Biochemist: What is the target, and what do we start from?

Structural biologist: The target is a MalT-like TPR region domain-containing protein from Desulfovibrionaceae, possibly just one domain of it. Structures and outcomes here are all computed, and no experiment confirms them.

Biochemist: Here are the sequences.

Target: MCAASQIGALNRQGMRACAMGDLANASFLLHQALRQAQGMGLEGFIPKLRNNLGLILALSGRTEDARLAFETALAEAEARWGGETRLHASIRDNIIAVSAAPGPQ

Starting minibinder, 77 residues: DDDDLDEVFDELVGFIKSTVDDKERSRFILPLIIEKQIIKQLKEDDDDDEDSEEFIESLIETFKKKHEKLKEEIKRR

Folding the sequences together gives this model.
């Protein structure tokens, strides 16, 4: 059985739930995916999963938690693949977006 | 497809910046940024499946419709 396939499926299901507005289920699925990636040492998944958790947090109105998640993901992506990947660019854009938002929304 | 979503996004952000007070802009722009990023990710992750393509197309259409309504509401102010 392929653990990477399970993590990918949890992420896809979580982001579909997020797109449909089910933020509680999205958060649950993304945390499961992250826990599995960490527990199995599949660290290549972690920056994307943490970024996606940040997106869910931002839509939930938890802007400071979202920013922390994005900043952690950026550091992890940079350490692993450097600063010239599409994922790194996307995370940077997310940090800019949540940093431009006023306080609590 | 990607270009279409980006064009709608850029037009709407430009409209918001020109018509909505600085203090309120982030309320409209932040969800747009996040929604666009989610749709783009799903396209990258799900592209090999016809059901996924139909789902993603419906999200893009919903995004366009929601933001046409938003532009109309802002113009009425």
């Amino acid at each position: 059985m392929c653990a990477a396939s399970q993590i990918g499926a949890l992420n896809r299901q979580g982001m579909r739930a997020c797109a449909m507005g089910d933020l509680a289920n999205a958060s649950f699925l993304l945390h499961q995916a992250l826990r599995q990636a960490q527990g199995m040492g599949l660290e290549g998944f972690i920056p994307k999963l943490r970024n996606n958790l940040g997106l869910i947090l931002a839509l939930s109105g938890r802007t400071e938690d979202a920013r922390l998640a994005f900043e952690t993901a950026l550091a992890e992506a940079e350490a692993r693949w450097g600063g010239e990947t599409r994922l790194h660019a996307s995370i940077r854009d997310n940090i800019i977006a949540v940093s431009a938002a006023p306080g609590p929304q | 497809d990607d270009d279409d979503l980006d064009e709608v996004f850029d037009e709407l952000v430009g409209f918001i910046k020109s018509t909505v007070d600085d203090k309120e802009r982030s309320r409209f722009i932040l969800p747009l940024i996040i929604e666009k990023q989610i749709i783009k990710q799903l396209k990258e992750d799900d592209d090999d499946d016809e059901d996924s393509e139909e789902f993603i197309e419906s999200l893009i259409e919903t995004f366009k419709k929601k933001h046409e309504k938003l532009k109309e509401e802002i113009k009425r102010r």

Where is the site?

Structural biologist: It spans several target helices and the tail. The binder's second helix lies across the target's nonpolar M15, A19, L55, A58, L59 and A97, ending near the basic R12, R16 and K48. Its third helix covers the target's R16, A19 and M20. Each mutant is compared with the baseline, the best design so far.

Biochemist: Is the binder mutant R27D/Q37S/Q41Y an upgrade?

Structural biologist: No, it's predicted to be a large downgrade, with no reliable docked arrangement. In the baseline, binder Q37 and Q41 hydrogen-bond to the target's N94 and N52, while R27 only grazes its Q105. Losing those glutamines may matter, but no mutation is isolated.

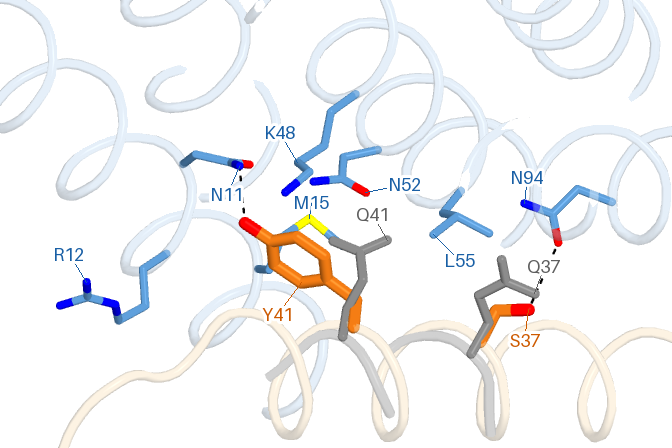
Binder Q41Y and Q37S near target K48, N52, L55 and N94, with old side chains gray, new ones orange and target residues blue. In every panel, a dashed line is a polar contact in that particular model; the description keeps to bonds found in a majority of the models.

Biochemist: Would I34Y/E44Y/D45W hurt the binder's grip?

Structural biologist: No, predicted binding holds steady. Binder Y34 adds target A97 to the isoleucine's contacts, and Y44 leans on target R86. W45 trades a salt bridge with target K48 for packing around the target's I7, F45 and L49. The pose shifts and other contacts go, so gains may offset losses.

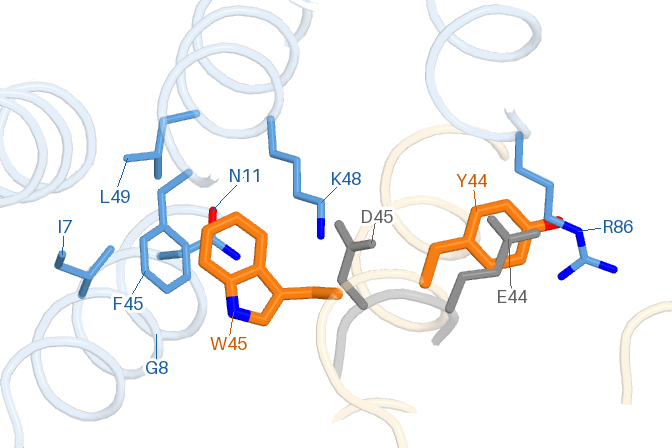
Binder D45W and E44Y near target I7, F45, K48, L49 and R86, with the old binder laid onto the new pose.

Biochemist: Is S26Q/I33L/I34Y beneficial, detrimental or neutral?

Structural biologist: Detrimental, by prediction. Binder S26 hydrogen-bonds to the backbone of target A100, whereas the longer glutamine only skims that region. L33 keeps target A97, and Y34 gains it but leaves target L55. Any of these mutations could contribute.

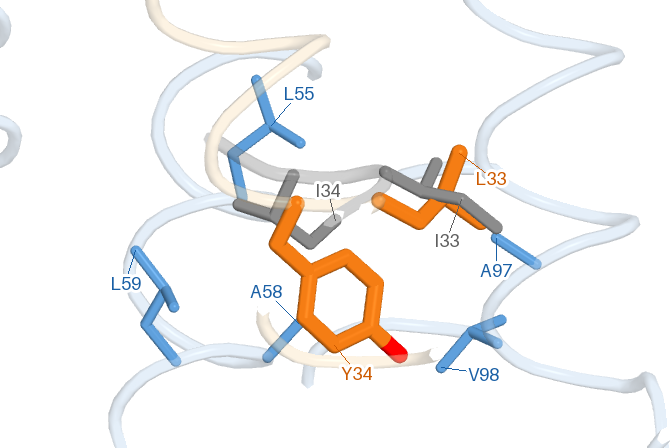
Binder I34Y and I33L beside target L55, A58, L59 and A97.

Biochemist: How would L42W/F55N change engagement?

Structural biologist: It weakens predicted engagement. Binder L42 and F55 both rest against target R16, and F55 also covers target M20. Tryptophan keeps only target M15, and asparagine hardly reaches the arginine. Arginine's long stem offers nonpolar surface, and uncovering it is a plausible cost.

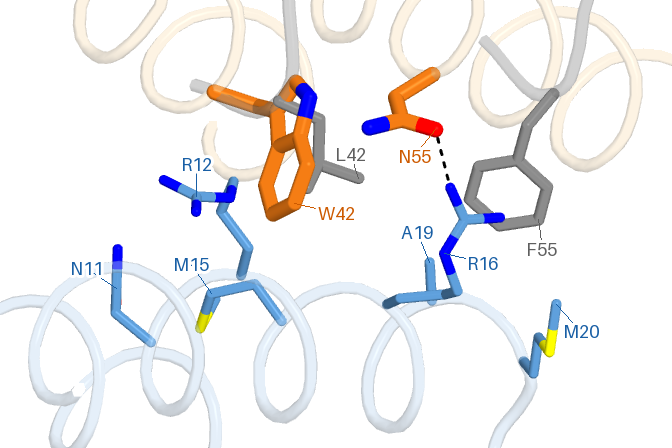
Binder L42W and F55N near target M15, R16 and M20.

Biochemist: Does S26T/S52R improve on the baseline?

Structural biologist: No, the prediction is a sideways move. Threonine keeps a hydroxyl, and binder T26 retains the hydrogen bond to target A100. Binder position 52, on the third helix, only brushes target R16 either way.

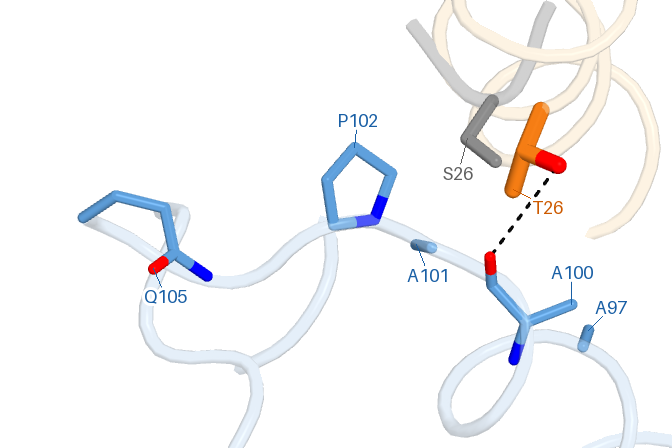
Binder S26T beside target A100, A101 and P102.

Biochemist: Would K23R/I38V loosen the grip?

Structural biologist: No, predicted binding improves, and this becomes the baseline. Binder V38 keeps the target's M15 and A19 and adds its C18 and L55, so the smaller side chain may seat better. Binder R23 has no lasting contact where lysine grazed target P102. Valine is the likelier contributor, though untested alone.

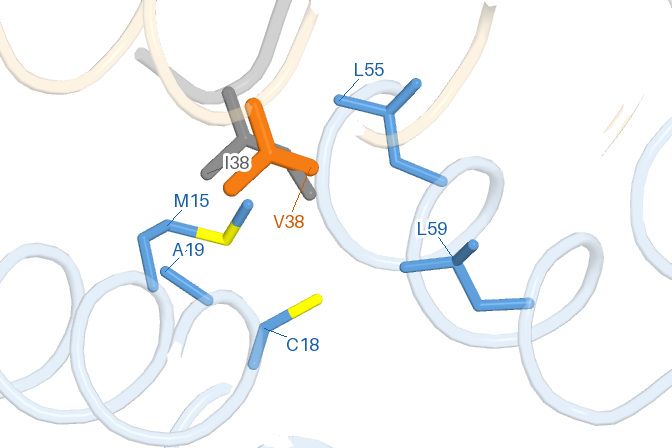
Binder I38V among target M15, C18, A19 and L55.

Biochemist: How would you label S26A/I33T/D45A?

Structural biologist: Neutral, as predicted. Binder A26 moves from target A101 and P102 to A100, and T33 still meets target A97. Binder positions 45 and 46 lose their salt bridges, but E44 picks up target K48, perhaps compensating.

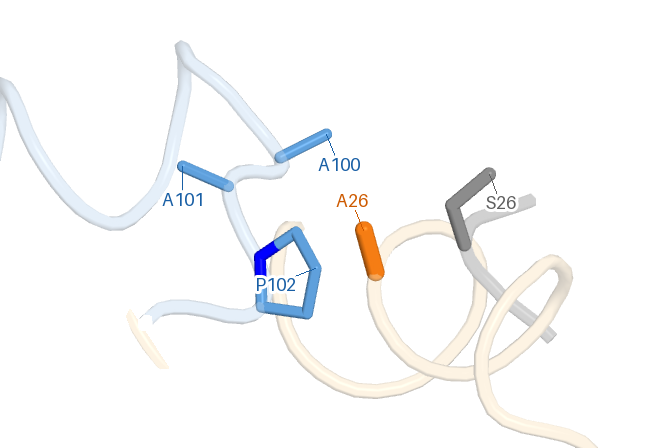
Binder S26A near target A100, A101 and P102.

Biochemist: What does D46E/S52G do to engagement?

Structural biologist: It leaves modelled engagement about the same. In the binder's loop, D46 pairs with target R12 and R16, while glutamate keeps only R16. Glycine gives up binder S52's hydrogen bond to that arginine. Binder D45 gains one to target N11, possibly an offset.

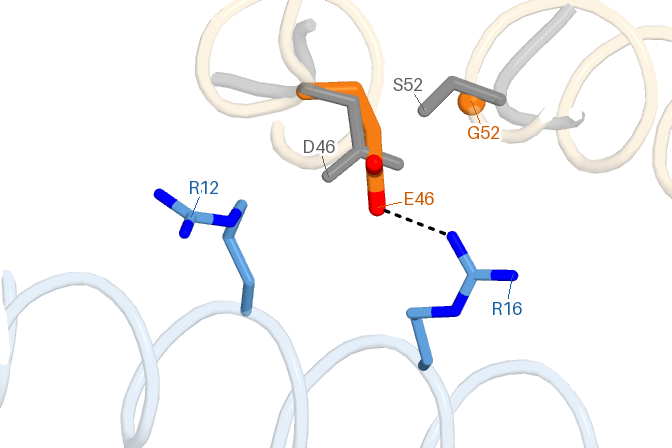
Binder D46E and S52G near target R12 and R16.

Biochemist: Is L30R/D45Q an upgrade?

Structural biologist: No, a predicted downgrade. Binder R30 keeps the target's A97 and V98 and adds backbone hydrogen bonds, but putting charge in a nonpolar spot may be costly. Q45 loses the salt bridge to target K48, although alanine and tryptophan there were tolerated in other combinations. Binder Q41 also lets go of target N52.

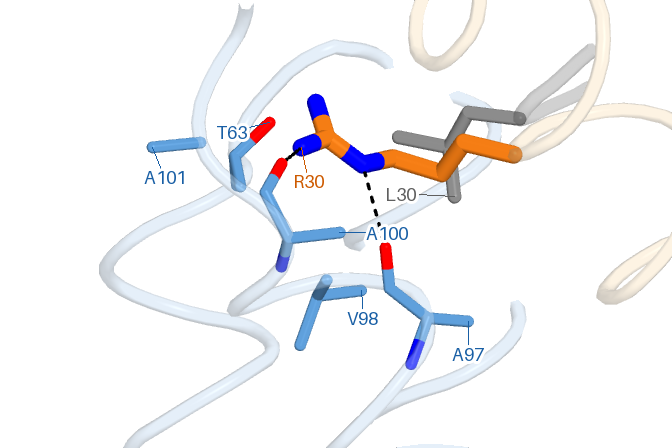
Binder L30R beside target A97, V98 and A100.

Biochemist: Would G14S/E35S/E61K hurt binding?

Structural biologist: Yes, it's expected to weaken it. Binder positions 14 and 61, on the first and third helices, have no persistent target contact, and 35 only grazes target L59, before and after. The contacts don't explain this result.

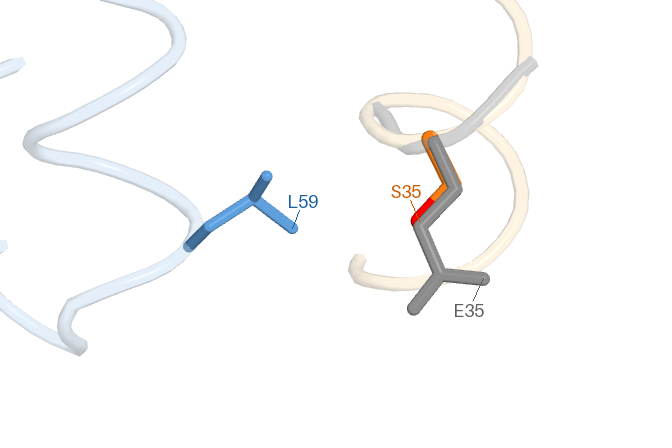
Binder E35S near target L59.

Biochemist: Which label fits P31K/I34Y?

Structural biologist: Beneficial, by prediction, and both mutations join the baseline. Binder Y34 keeps the target's L55, A58 and L59, adds A97 and hydrogen-bonds to its V98 backbone. The binder's first helix also engages, with F9 against target D93 and I96, and V13 against that isoleucine. Position 31 still only skims target L59, but removing a mid-helix proline may help the tyrosine settle. Earlier I34Y mutants brought no gain, so context seems to matter.

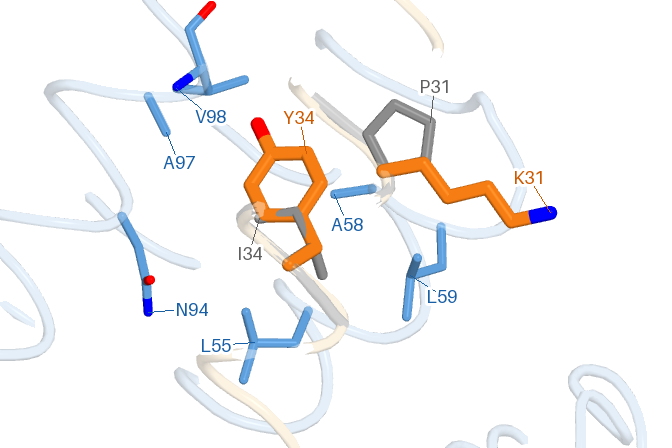
Binder I34Y and P31K near target L55, A58, L59, A97 and V98.

Biochemist: How would F9S/F55Q affect engagement?

Structural biologist: It greatly weakens predicted engagement. Binder S9 loses the target's D93 and I96, and V13 comes away too. Binder Q55 loses target M20 and scarcely reaches R16. Polar side chains probably can't replace the rings' broad packing, though the two effects aren't separated.

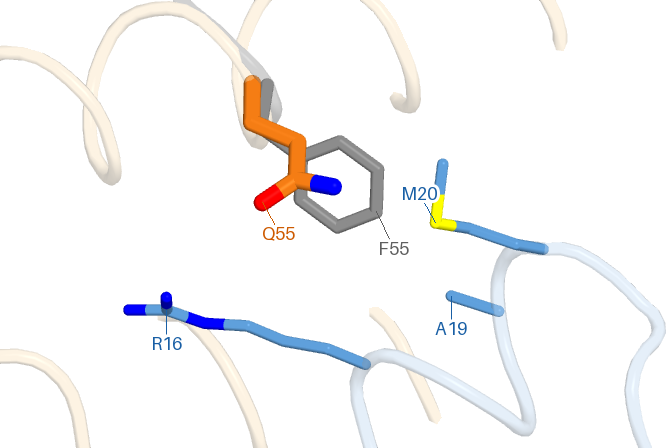
Binder F55Q near target R16, A19 and M20.

Biochemist: Is F9V/D46N/D47E a step up?

Structural biologist: No, a predicted step down. Binder V9 makes no lasting contact, and V13 again leaves target I96, suggesting that position 9 needs size as well as hydrophobicity. In the loop, binder N46 moves onto target R12 and E47 gains a salt bridge to target R86, apparently without making up the loss.

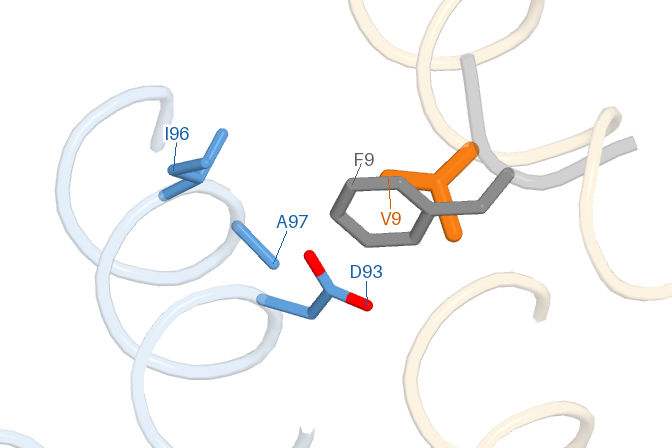
Binder F9V near target D93 and I96.

Biochemist: Would I16V/F55H/L59Q hurt the grip?

Structural biologist: Yes, predicted binding falls sharply. Binder V16 no longer reaches target A100, and F9 and V13 lose their contacts too. On the third helix, H55 keeps target R16 but loses M20, while Q59 puts a polar group against target A19. Poorer nonpolar packing on both flanks is a likely cause.

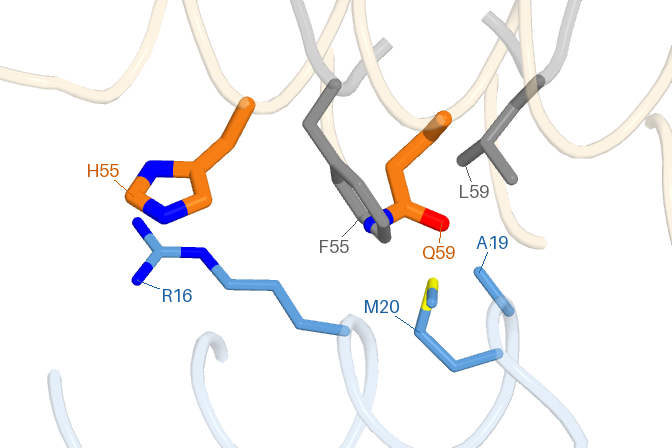
Binder F55H and L59Q near target R16, A19 and M20.

Biochemist: Beneficial, detrimental or neutral for D6R/I33L?

Structural biologist: Neutral in the prediction. Binder R6 forms a salt bridge to target D93 where aspartate had no steady partner, and L33 sits more firmly against target A97. Added contacts don't always bring a computed gain.

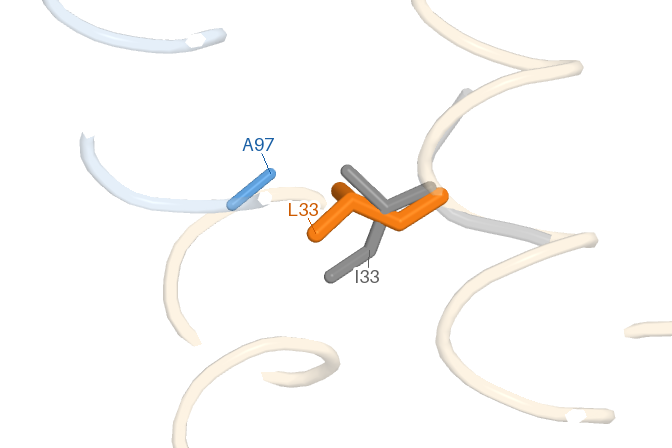
Binder I33L beside target A97.

Biochemist: How would V38I/D46G change engagement?

Structural biologist: It weakens modelled engagement greatly. Restoring binder I38 loses target L55, G46 drops a faint contact with target R12, and binder F9 and V13 disengage. This fits valine seating the helix better, although glycine could also loosen the loop.

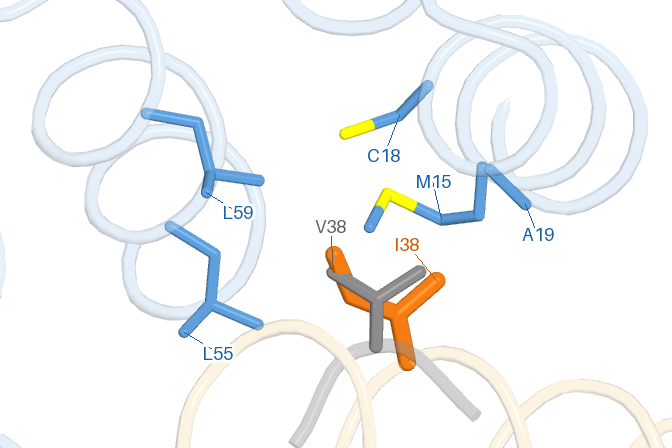
Binder V38I among target M15, A19 and L55.

Biochemist: Is K36L/D46E/E54K an upgrade?

Structural biologist: Yes, a predicted upgrade, and all three mutations are kept. Binder D46 only grazes target R12 in this baseline, whereas the longer E46 lies along target R16 and forms a salt bridge. Binder positions 36 and 54 have no stable target contact before or after. D46E was earlier part of a neutral mutant, so it can't take sole credit.

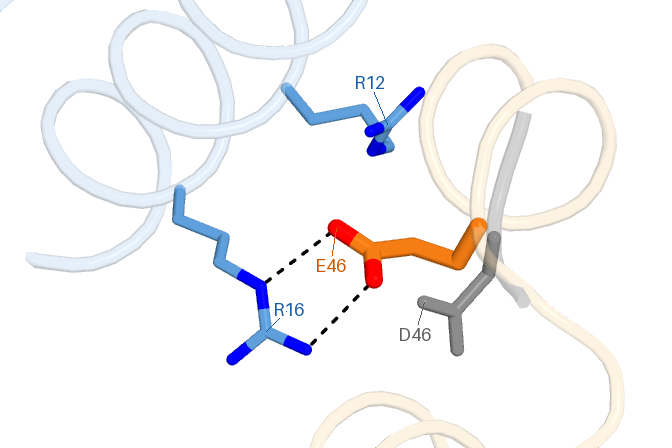
Binder D46E near target R12 and R16.

Biochemist: Which design is best overall?

Structural biologist: That one, carrying K23R/P31K/I34Y/K36L/I38V/D46E/E54K. It is predicted to bind far better than the start, with a confidently modelled interface.

Final sequence: DDDDLDEVFDELVGFIKSTVDDRERSRFILKLIYELQVIKQLKEDEDDDEDSEKFIESLIETFKKKHEKLKEEIKRR

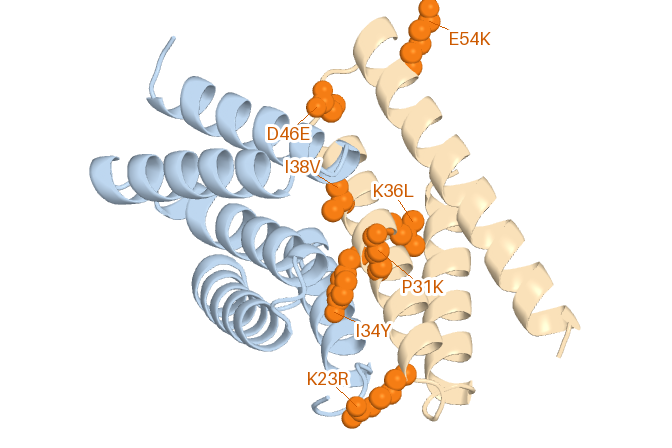
The whole final complex, with the target pale blue, the binder pale orange and side chains that differ from the start as orange spheres.

Biochemist: So what does this target want from a binder?

Structural biologist: The predictions favor a nonpolar core on the second helix, bearing in mind that mutations always came in groups. That means a compact V38 against target M15, C18, A19 and L55, with L30 against target A97 and L42 against target M15 and R16. Binder Y34 spans target A58, L59 and A97, favored when proline 31 is also replaced.

They also favor hydrophobic flanks: the binder's F9, V13 and I16 over the target's D93, I96 and A100, and its F55 and L59 over the target's R16, A19 and M20. Polar side chains complete the interface, with binder Q37 and Q41 hydrogen-bonding to target N94 and S90, and the acidic E44, D45 and E46 meeting target R86, K48 and R16. Binder positions 33, 45 and 52 appear more tolerant.

The predictions argue against shrinking binder F9, making F55 polar or returning to isoleucine at 38. With less certainty, avoid charge at 30, glycine at 46 and replacing both Q37 and Q41.